# Reshaping a minibinder against a GCN5 family acetyltransferase

The starting design is a 64-residue minibinder that lays two helices against a GCN5 family acetyltransferase from an unclassified Marinomonas. All structures here are computed, so read every effect on binding as a prediction rather than a measurement.

Target sequence: MEIRKITEIRSDVQHLLNESDLYMQALYPDESNHMETQSTLLNDSTDLIGIFLEDELAAIGAVKRFKSKDSYGEIKRIYVPEKQRGKGLSKVIMSHLHQFLIQDGIPIARLETGIYQPEAIGLYKSLGYRECEPFGEYQLDPLSIFMVKTLTK

Starting binder: SEKEEYKKAMRELIALYAEFSEAAEEAAENGDEDGLEEAEEILEMISELIDLMFLFFRKYLSNQ

This is the structural model for those sequences.
């Protein structure tokens, strides 16, 4: 298992991003899909990482930093394709993303997820996330769940 | 519509998966080895169905 920082969107990363988008389209109304453009995934405020198993990309995830007097990181784009599920890869991604925030002195991680993602919600709760109010530019949405975790060194 | 019926079916499969995942966790906590094995077999079948449903969406529905 190798974890790599992704600095350009190659065909394997592009494929997982497209699959992630299609998976959300399969579950939610078209008007509910709030997807960050691929160009913003590589900006200076964002770390995008992948897990590689024998040189095959098996999972992706990102964290975007919001620096203010109450700085936080937003966890985004967590995706494990169906053939790679059951290997704990989401936990590994989350652990690495949290370490990036800790190393930058950012003590808060936040995320938005959907009500039709019960496995993701269960994972986040097991990692110490709790439900919270919408943050940043997010509005209340009955299909959305917002969660927060205080990171400890 | 065909897309809306698909999404409803997919959501129901995901809900069933979550239900049997809880049953498997409960069986494991109680030392119920037969119940755990049964739940895991059902989870595998539901997971395969979800994968096939997503493959179908990708191939036939995503461009509508």

The binder's first helix runs along target Gln25 to Asp30 and continues past Tyr116, Pro118 and Glu119. From its second helix, Phe54 and Phe57 rest on the target helix spanning Glu19 to Ala26, while Arg58 pairs with Glu19. Each round mutates the best design so far and is compared with it.

## Round 1: p.Ile14Glu and p.Ile50Arg

With p.Ile14Glu and p.Ile50Arg, predicted binding comes out stronger than for the starting design. Binder Ile14 lies against target Leu27 and Pro118; glutamate keeps the Leu27 contact and hydrogen-bonds to Tyr23. On the second helix, Ile50 only grazes Tyr23, whereas arginine forms salt bridges with target Glu82 and Glu119.

These gains probably outweigh the like charges now close together, binder Glu14 with target Glu119 and binder Arg50 with target Arg85. Elsewhere, binder Lys3 picks up target Asp30, and Met10 loosens from Leu27. Both mutations are carried forward, with the credit shared.

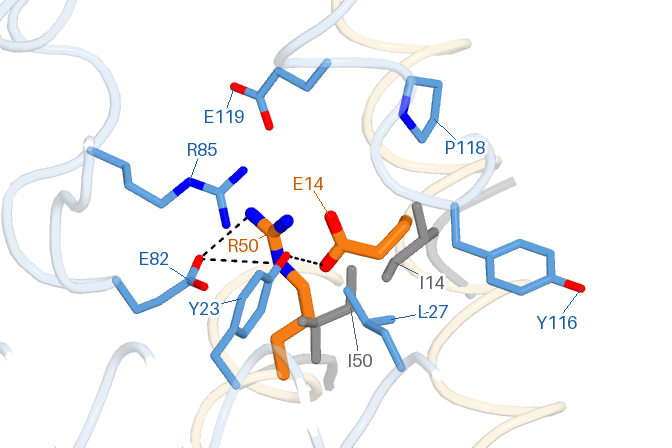
Close-up of p.Ile14Glu and p.Ile50Arg near target Tyr23, Glu82 and Glu119, with old side chains gray, new ones orange and target residues blue. Dashes in these pictures mark polar contacts in a single prediction; some don't hold up in repeat predictions, and the text doesn't count them.

## Round 2: p.Tyr17Arg and p.Phe57Ser

Introducing p.Tyr17Arg and p.Phe57Ser sharply lowers predicted affinity, leaving no reliable pose. Binder Tyr17 normally leans on target Glu119, and Phe57 covers Leu22, Gln25 and Ala26. Serine is probably too small and polar to provide that cover, although either mutation could be responsible. Both are dropped.

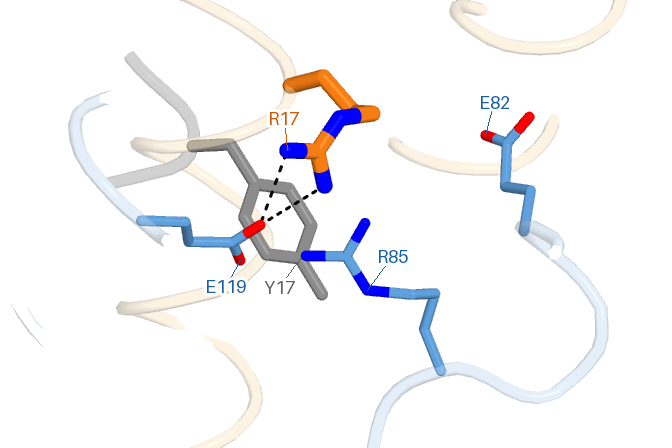
Close-up of p.Tyr17Arg with target Glu82, Arg85 and Glu119.

## Round 3: p.Arg11Lys and p.Arg58Leu

Following p.Arg11Lys and p.Arg58Leu, the modeled complex shows severely impaired binding and no dependable arrangement. Binder Arg11 hydrogen-bonds to the backbone of target Leu27 and lies against Leu27 and Tyr116, while Arg58 contacts Glu19 and Leu22. Lysine keeps the charge but lacks arginine's flat guanidinium group, and leucine cannot form a salt bridge. Their effects are inseparable here, and neither stays.

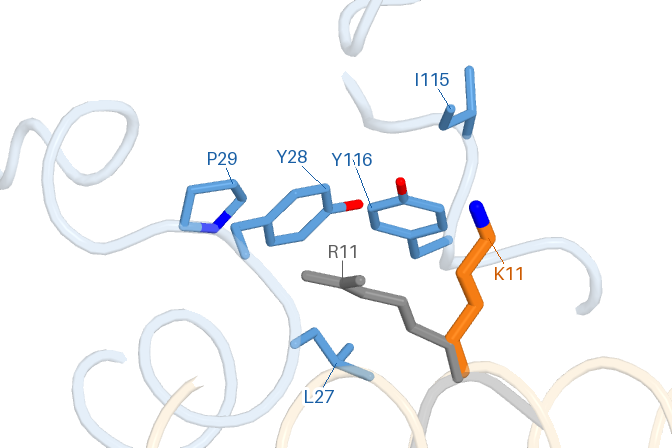
Close-up of p.Arg11Lys near target Leu27 and Tyr116, with the variant laid onto the earlier design's pose.

## Round 4: p.Met10Phe

For the p.Met10Phe variant, the predicted strength of binding grows. Methionine at this first-helix position only brushes target Ala26 and Leu27, but phenylalanine settles against both and reaches Tyr23. The broad, rigid ring seems to fill this hydrophobic patch better, even though binder Glu14 loses its contact with Leu27. Phe10 joins the best design so far.

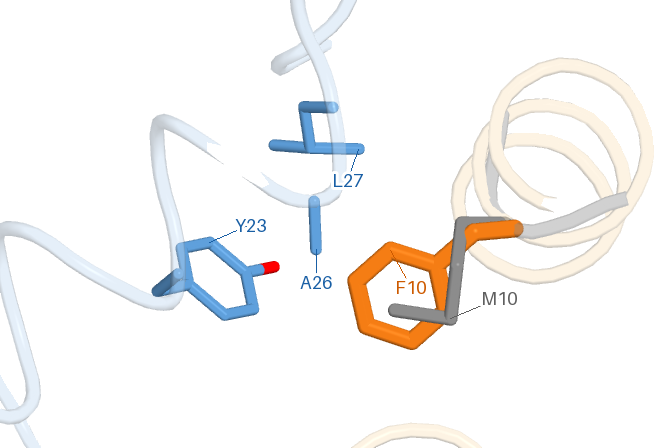
Close-up of p.Met10Phe with target Tyr23, Ala26 and Leu27.

## Round 5: p.Arg50Ile

With p.Arg50Ile, the binder is expected to bind far less tightly, and its placement becomes uncertain. Restoring the original isoleucine removes the salt bridges to target Glu82 and Glu119. It may also leave binder Glu14 beside Glu119 with no positive partner to offset the repulsion. Arg50 stays.

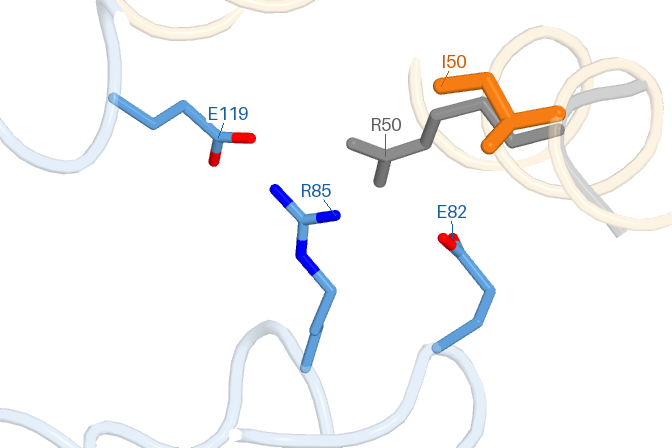
Close-up of p.Arg50Ile near target Glu82, Arg85 and Glu119, with the variant laid onto the earlier design's pose.

## Round 6: p.Tyr17His and p.Phe54Lys

Modeling p.Tyr17His and p.Phe54Lys suggests poorer binding to the target. Histidine keeps binder Tyr17's contact with target Glu119 and adds a hydrogen bond, as does nearby binder Ser21. However, Phe54 sits snugly on target Glu19, Leu22 and Tyr23, whereas lysine only skims the surface. Losing the ring is the likelier cause, though unproven, and the pair is discarded.

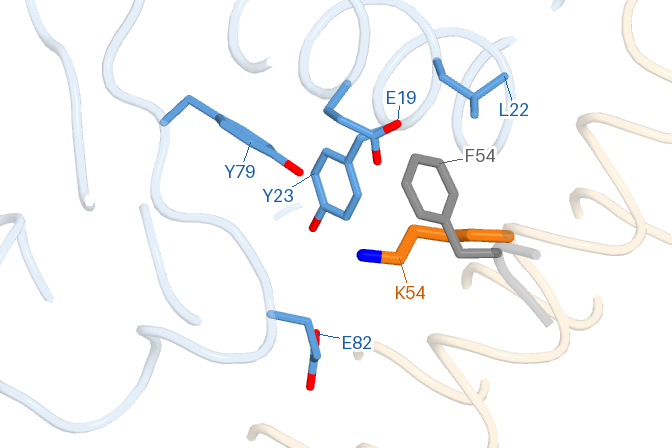
Close-up of p.Phe54Lys with target Glu19, Leu22, Tyr23, Tyr79 and Glu82.

## Round 7: p.Ala15Ser

With p.Ala15Ser, computed binding comes out about equal to that of the best design so far. Either side chain makes only glancing contact with target Pro118, so the added hydroxyl apparently has little to do. Ala15 remains.

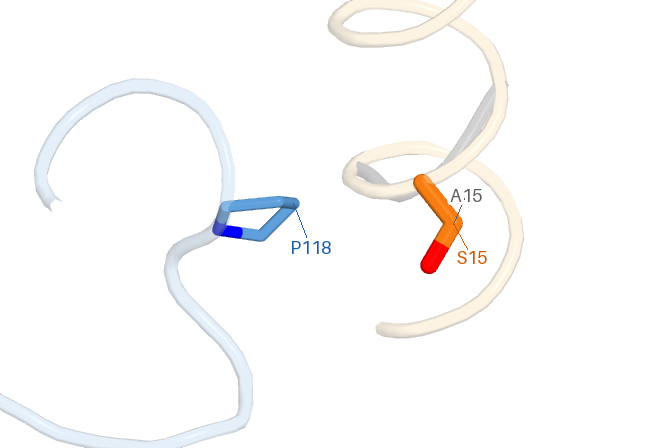
Close-up of p.Ala15Ser with target Pro118.

## Round 8: p.Glu14Lys

Introducing p.Glu14Lys greatly lowers predicted affinity, and no trustworthy pose emerges. In the best design so far, binder Glu14 hydrogen-bonds to target Tyr23 and forms a salt bridge with Arg85. Lysine might seem to suit nearby target Glu119, but it would place a positive charge near Arg85 and the binder's own Arg50. Glu14 is kept.

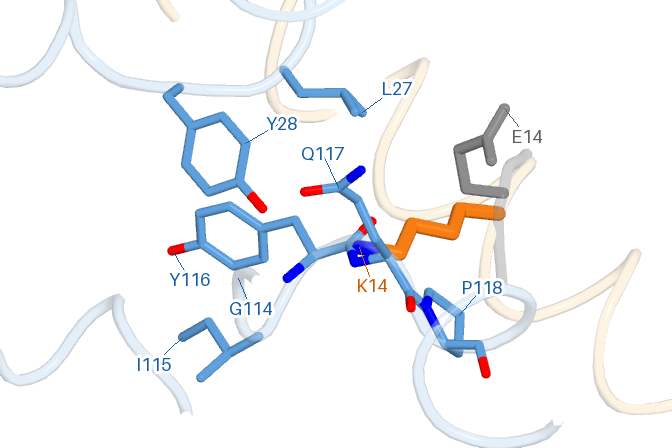
Close-up of p.Glu14Lys near target Leu27, Tyr116 and Pro118, with the variant laid onto the earlier design's pose.

## Round 9: p.Lys3His

Following p.Lys3His, predicted binding is badly impaired, with no convincing pose. Lys3, near the binder's N-terminus, forms a salt bridge with target Asp30 that shorter, mostly neutral histidine is unlikely to maintain. The starting design sits on the target without that bridge, so the contacts only partly explain the loss. Lys3 stays.

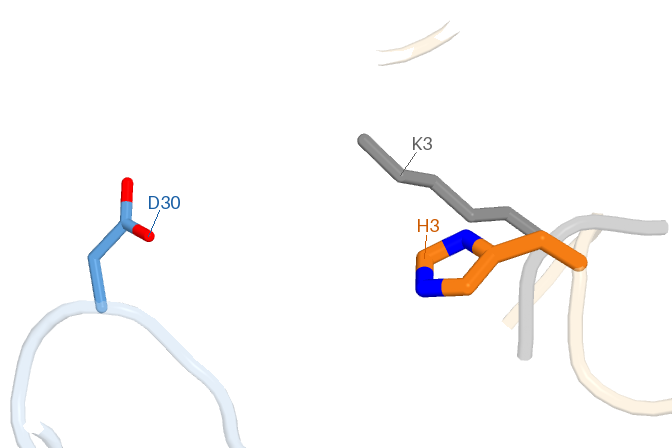
Close-up of p.Lys3His with target Asp30.

## Round 10: p.Ala18Glu and p.Phe57Tyr

For the variant with p.Ala18Glu and p.Phe57Tyr, the predicted strength of binding persists. Binder Glu18 rests on target Pro118 as alanine does. Tyr57 keeps a ring on target Gln25 and Ala26, though it loses Leu22. Much the same surface is covered, and neither mutation is adopted.

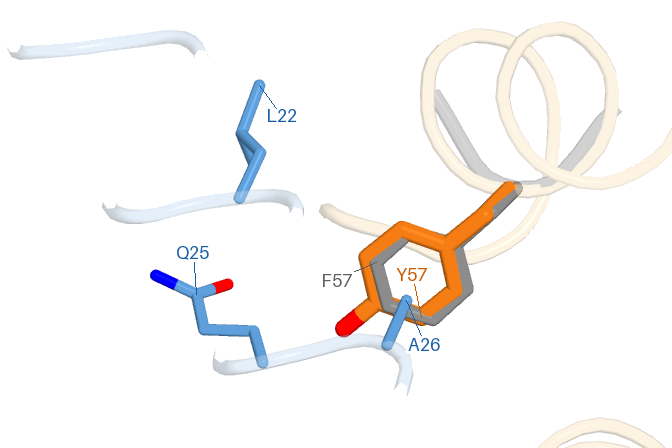
Close-up of p.Phe57Tyr with target Leu22, Gln25 and Ala26.

## Round 11: p.Lys7Leu and p.Asp51His

With p.Lys7Leu and p.Asp51His, the binder is expected to bind much less tightly and finds no credible placement. Binder Lys7 hydrogen-bonds to the backbone of target Gln25 and Tyr28 and pairs with Asp30, none of which a leucine side chain can do. Replacing Asp51 could ease repulsion from target Glu82, so Lys7 is the likelier loss, though it is not tested alone. Both mutations are rejected.

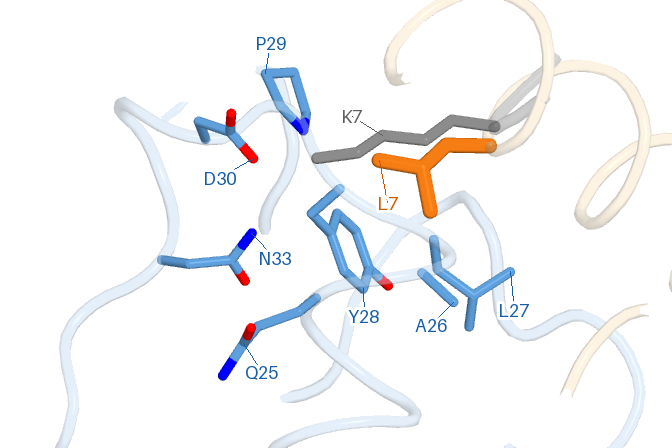
Close-up of p.Lys7Leu near target Gln25, Tyr28 and Asp30, with the variant laid onto the earlier design's pose.

## Round 12: p.Glu14Arg and p.Arg50Phe

Modeling p.Glu14Arg and p.Arg50Phe suggests far poorer binding, with the pose unresolved. The pair removes binder Glu14's links to target Tyr23 and Arg85, along with Arg50's bridges to Glu82 and Glu119. Rounds 5 and 8 show that each position is sensitive alone, and moving the arginine to position 14 apparently cannot compensate. Neither is kept.

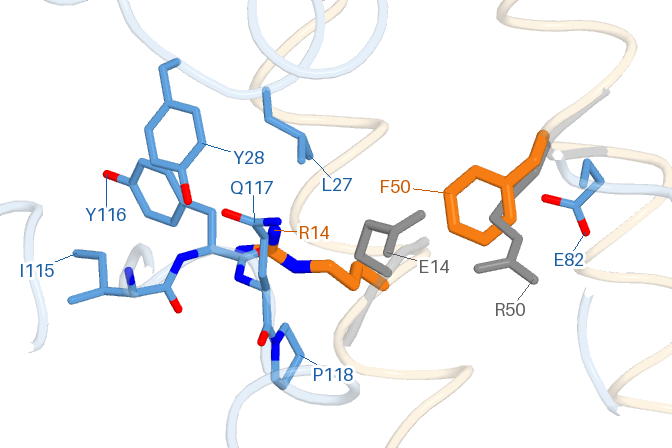
Close-up of p.Glu14Arg and p.Arg50Phe near target Leu27, Glu82 and Pro118, with the variant laid onto the earlier design's pose.

## Round 13: p.Tyr6Trp

With p.Tyr6Trp, predicted binding comes out level with the best design so far. Tryptophan makes fuller contact with target Ala26, which binder Tyr6 touches only lightly here. One small side chain probably offers too little surface to matter, and Tyr6 remains.

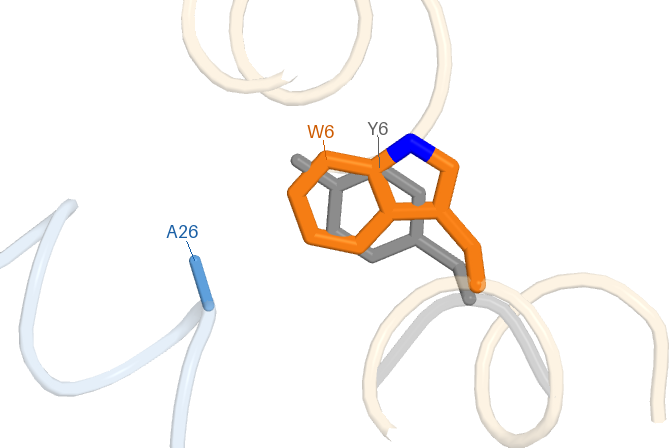
Close-up of p.Tyr6Trp with target Ala26.

## Round 14: p.Arg58Ile

Introducing p.Arg58Ile raises the binder's predicted affinity. Isoleucine keeps arginine's contact with target Leu22 but gives up the salt bridge to Glu19. It gains no new partner, so the contacts alone do not explain the improvement. A compact hydrophobic group may suit Leu22 better, and exposed salt bridges often contribute little. Ile58 is carried forward, and the result casts more suspicion on p.Arg11Lys in round 3.

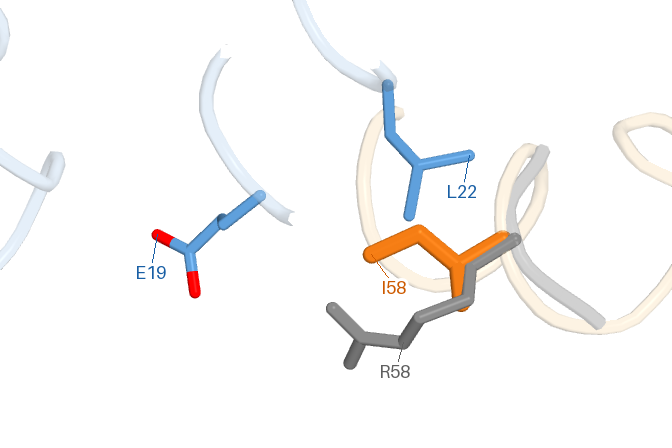
Close-up of p.Arg58Ile with target Glu19 and Leu22.

## Round 15: p.Phe57Tyr

Following p.Phe57Tyr, now made alone, the modeled complex shows essentially unchanged binding. Both rings lie on target Gln25 and Ala26, and the hydroxyl gains no partner on the target. Phe57 is retained.

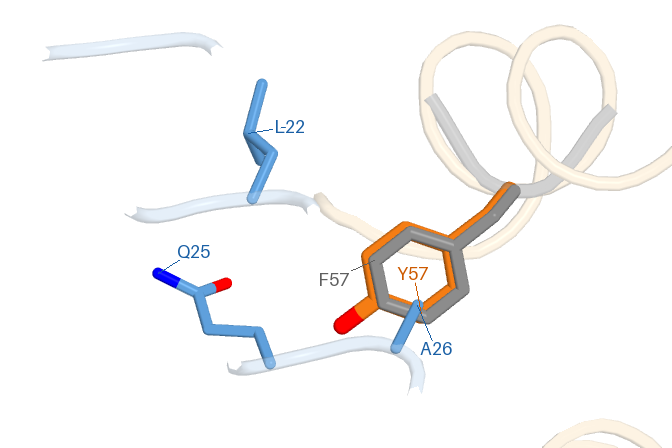
Close-up of p.Phe57Tyr with target Leu22, Gln25 and Ala26.

## Round 16: p.Leu55Ala

For the p.Leu55Ala variant, the computed strength of binding holds steady. Neither side chain at this second-helix position consistently touches the target, which probably explains the tolerance. Leu55 remains.

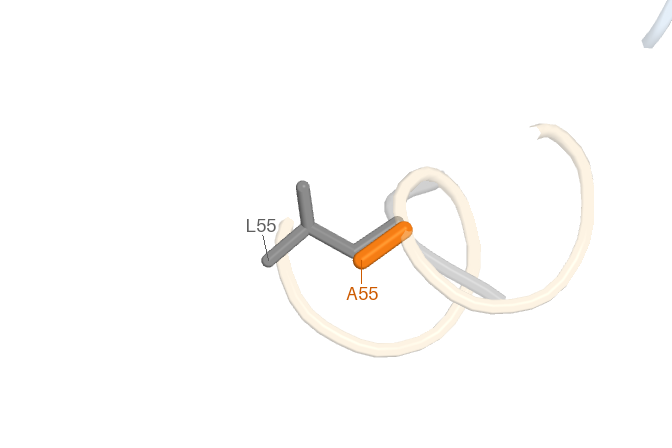
Close-up of p.Leu55Ala, with no target residue close enough to be drawn.

## Round 17: p.Phe57Ala

With p.Phe57Ala, the binder is expected to bind far less tightly. Alanine loses target Gln25 and scarcely reaches Ala26, and a new contact between binder Leu61 and Ala26 does not make up for it. Since tyrosine is tolerated, the ring's bulk appears to be what matters. Phe57 stays.

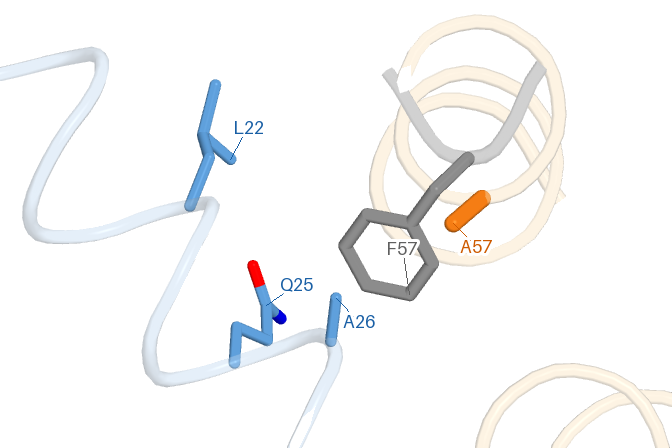
Close-up of p.Phe57Ala with target Leu22, Gln25 and Ala26.

## Round 18: p.Arg11Met

Modeling p.Arg11Met suggests much poorer binding, without a well-defined pose. Methionine might still lie against target Leu27 and Tyr116, but its side chain cannot donate the hydrogen bond to Leu27's backbone. Together with the lysine variant of round 3, this hints at a need for the guanidinium group itself. Arg11 is kept.

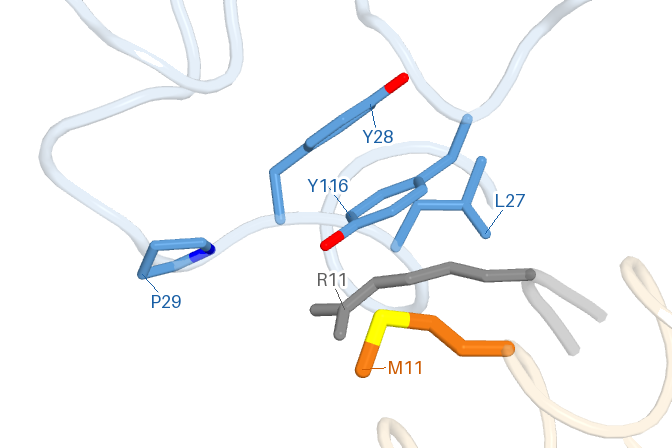
Close-up of p.Arg11Met with target Leu27, Tyr28, Pro29 and Tyr116.

## The final design

The best design overall comes from round 14 and carries p.Met10Phe, p.Ile14Glu, p.Ile50Arg and p.Arg58Ile. It is predicted to bind far better than the starting design, and its interface is modeled with confidence.

Final binder: SEKEEYKKAFRELEALYAEFSEAAEEAAENGDEDGLEEAEEILEMISELRDLMFLFFIKYLSNQ

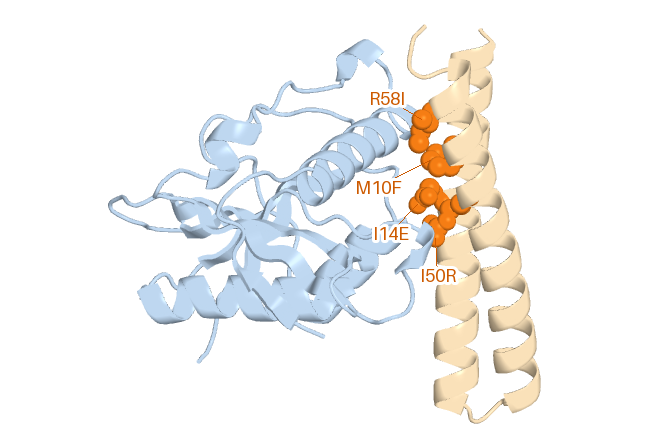
The whole final complex, with the target pale blue, the binder pale orange and side chains that differ from the start as orange spheres.

## What this target wants from a binder

The predictions favor hydrophobic cover over target Leu22, Tyr23, Ala26 and Leu27. That means phenylalanine at binder position 10, phenylalanine or tyrosine at 57, and probably a ring at 54. At 58, isoleucine is preferred to arginine despite the lost salt bridge.

Around that patch, they favor specific polar partners: Lys3 and probably Lys7 for target Asp30, Arg11 for the backbone of Leu27, Glu14 for Tyr23, and Arg50 for Glu82 and Glu119. Binder positions 6, 15, 18 and 55 accept the substitutions tried, with no clear predicted gain.

The changes to avoid, according to the models, are a positive charge at 14, a hydrophobic residue at 50 alongside Glu14, a small side chain at 57, and replacing the long basic side chains at 3 and 11, or probably at 7.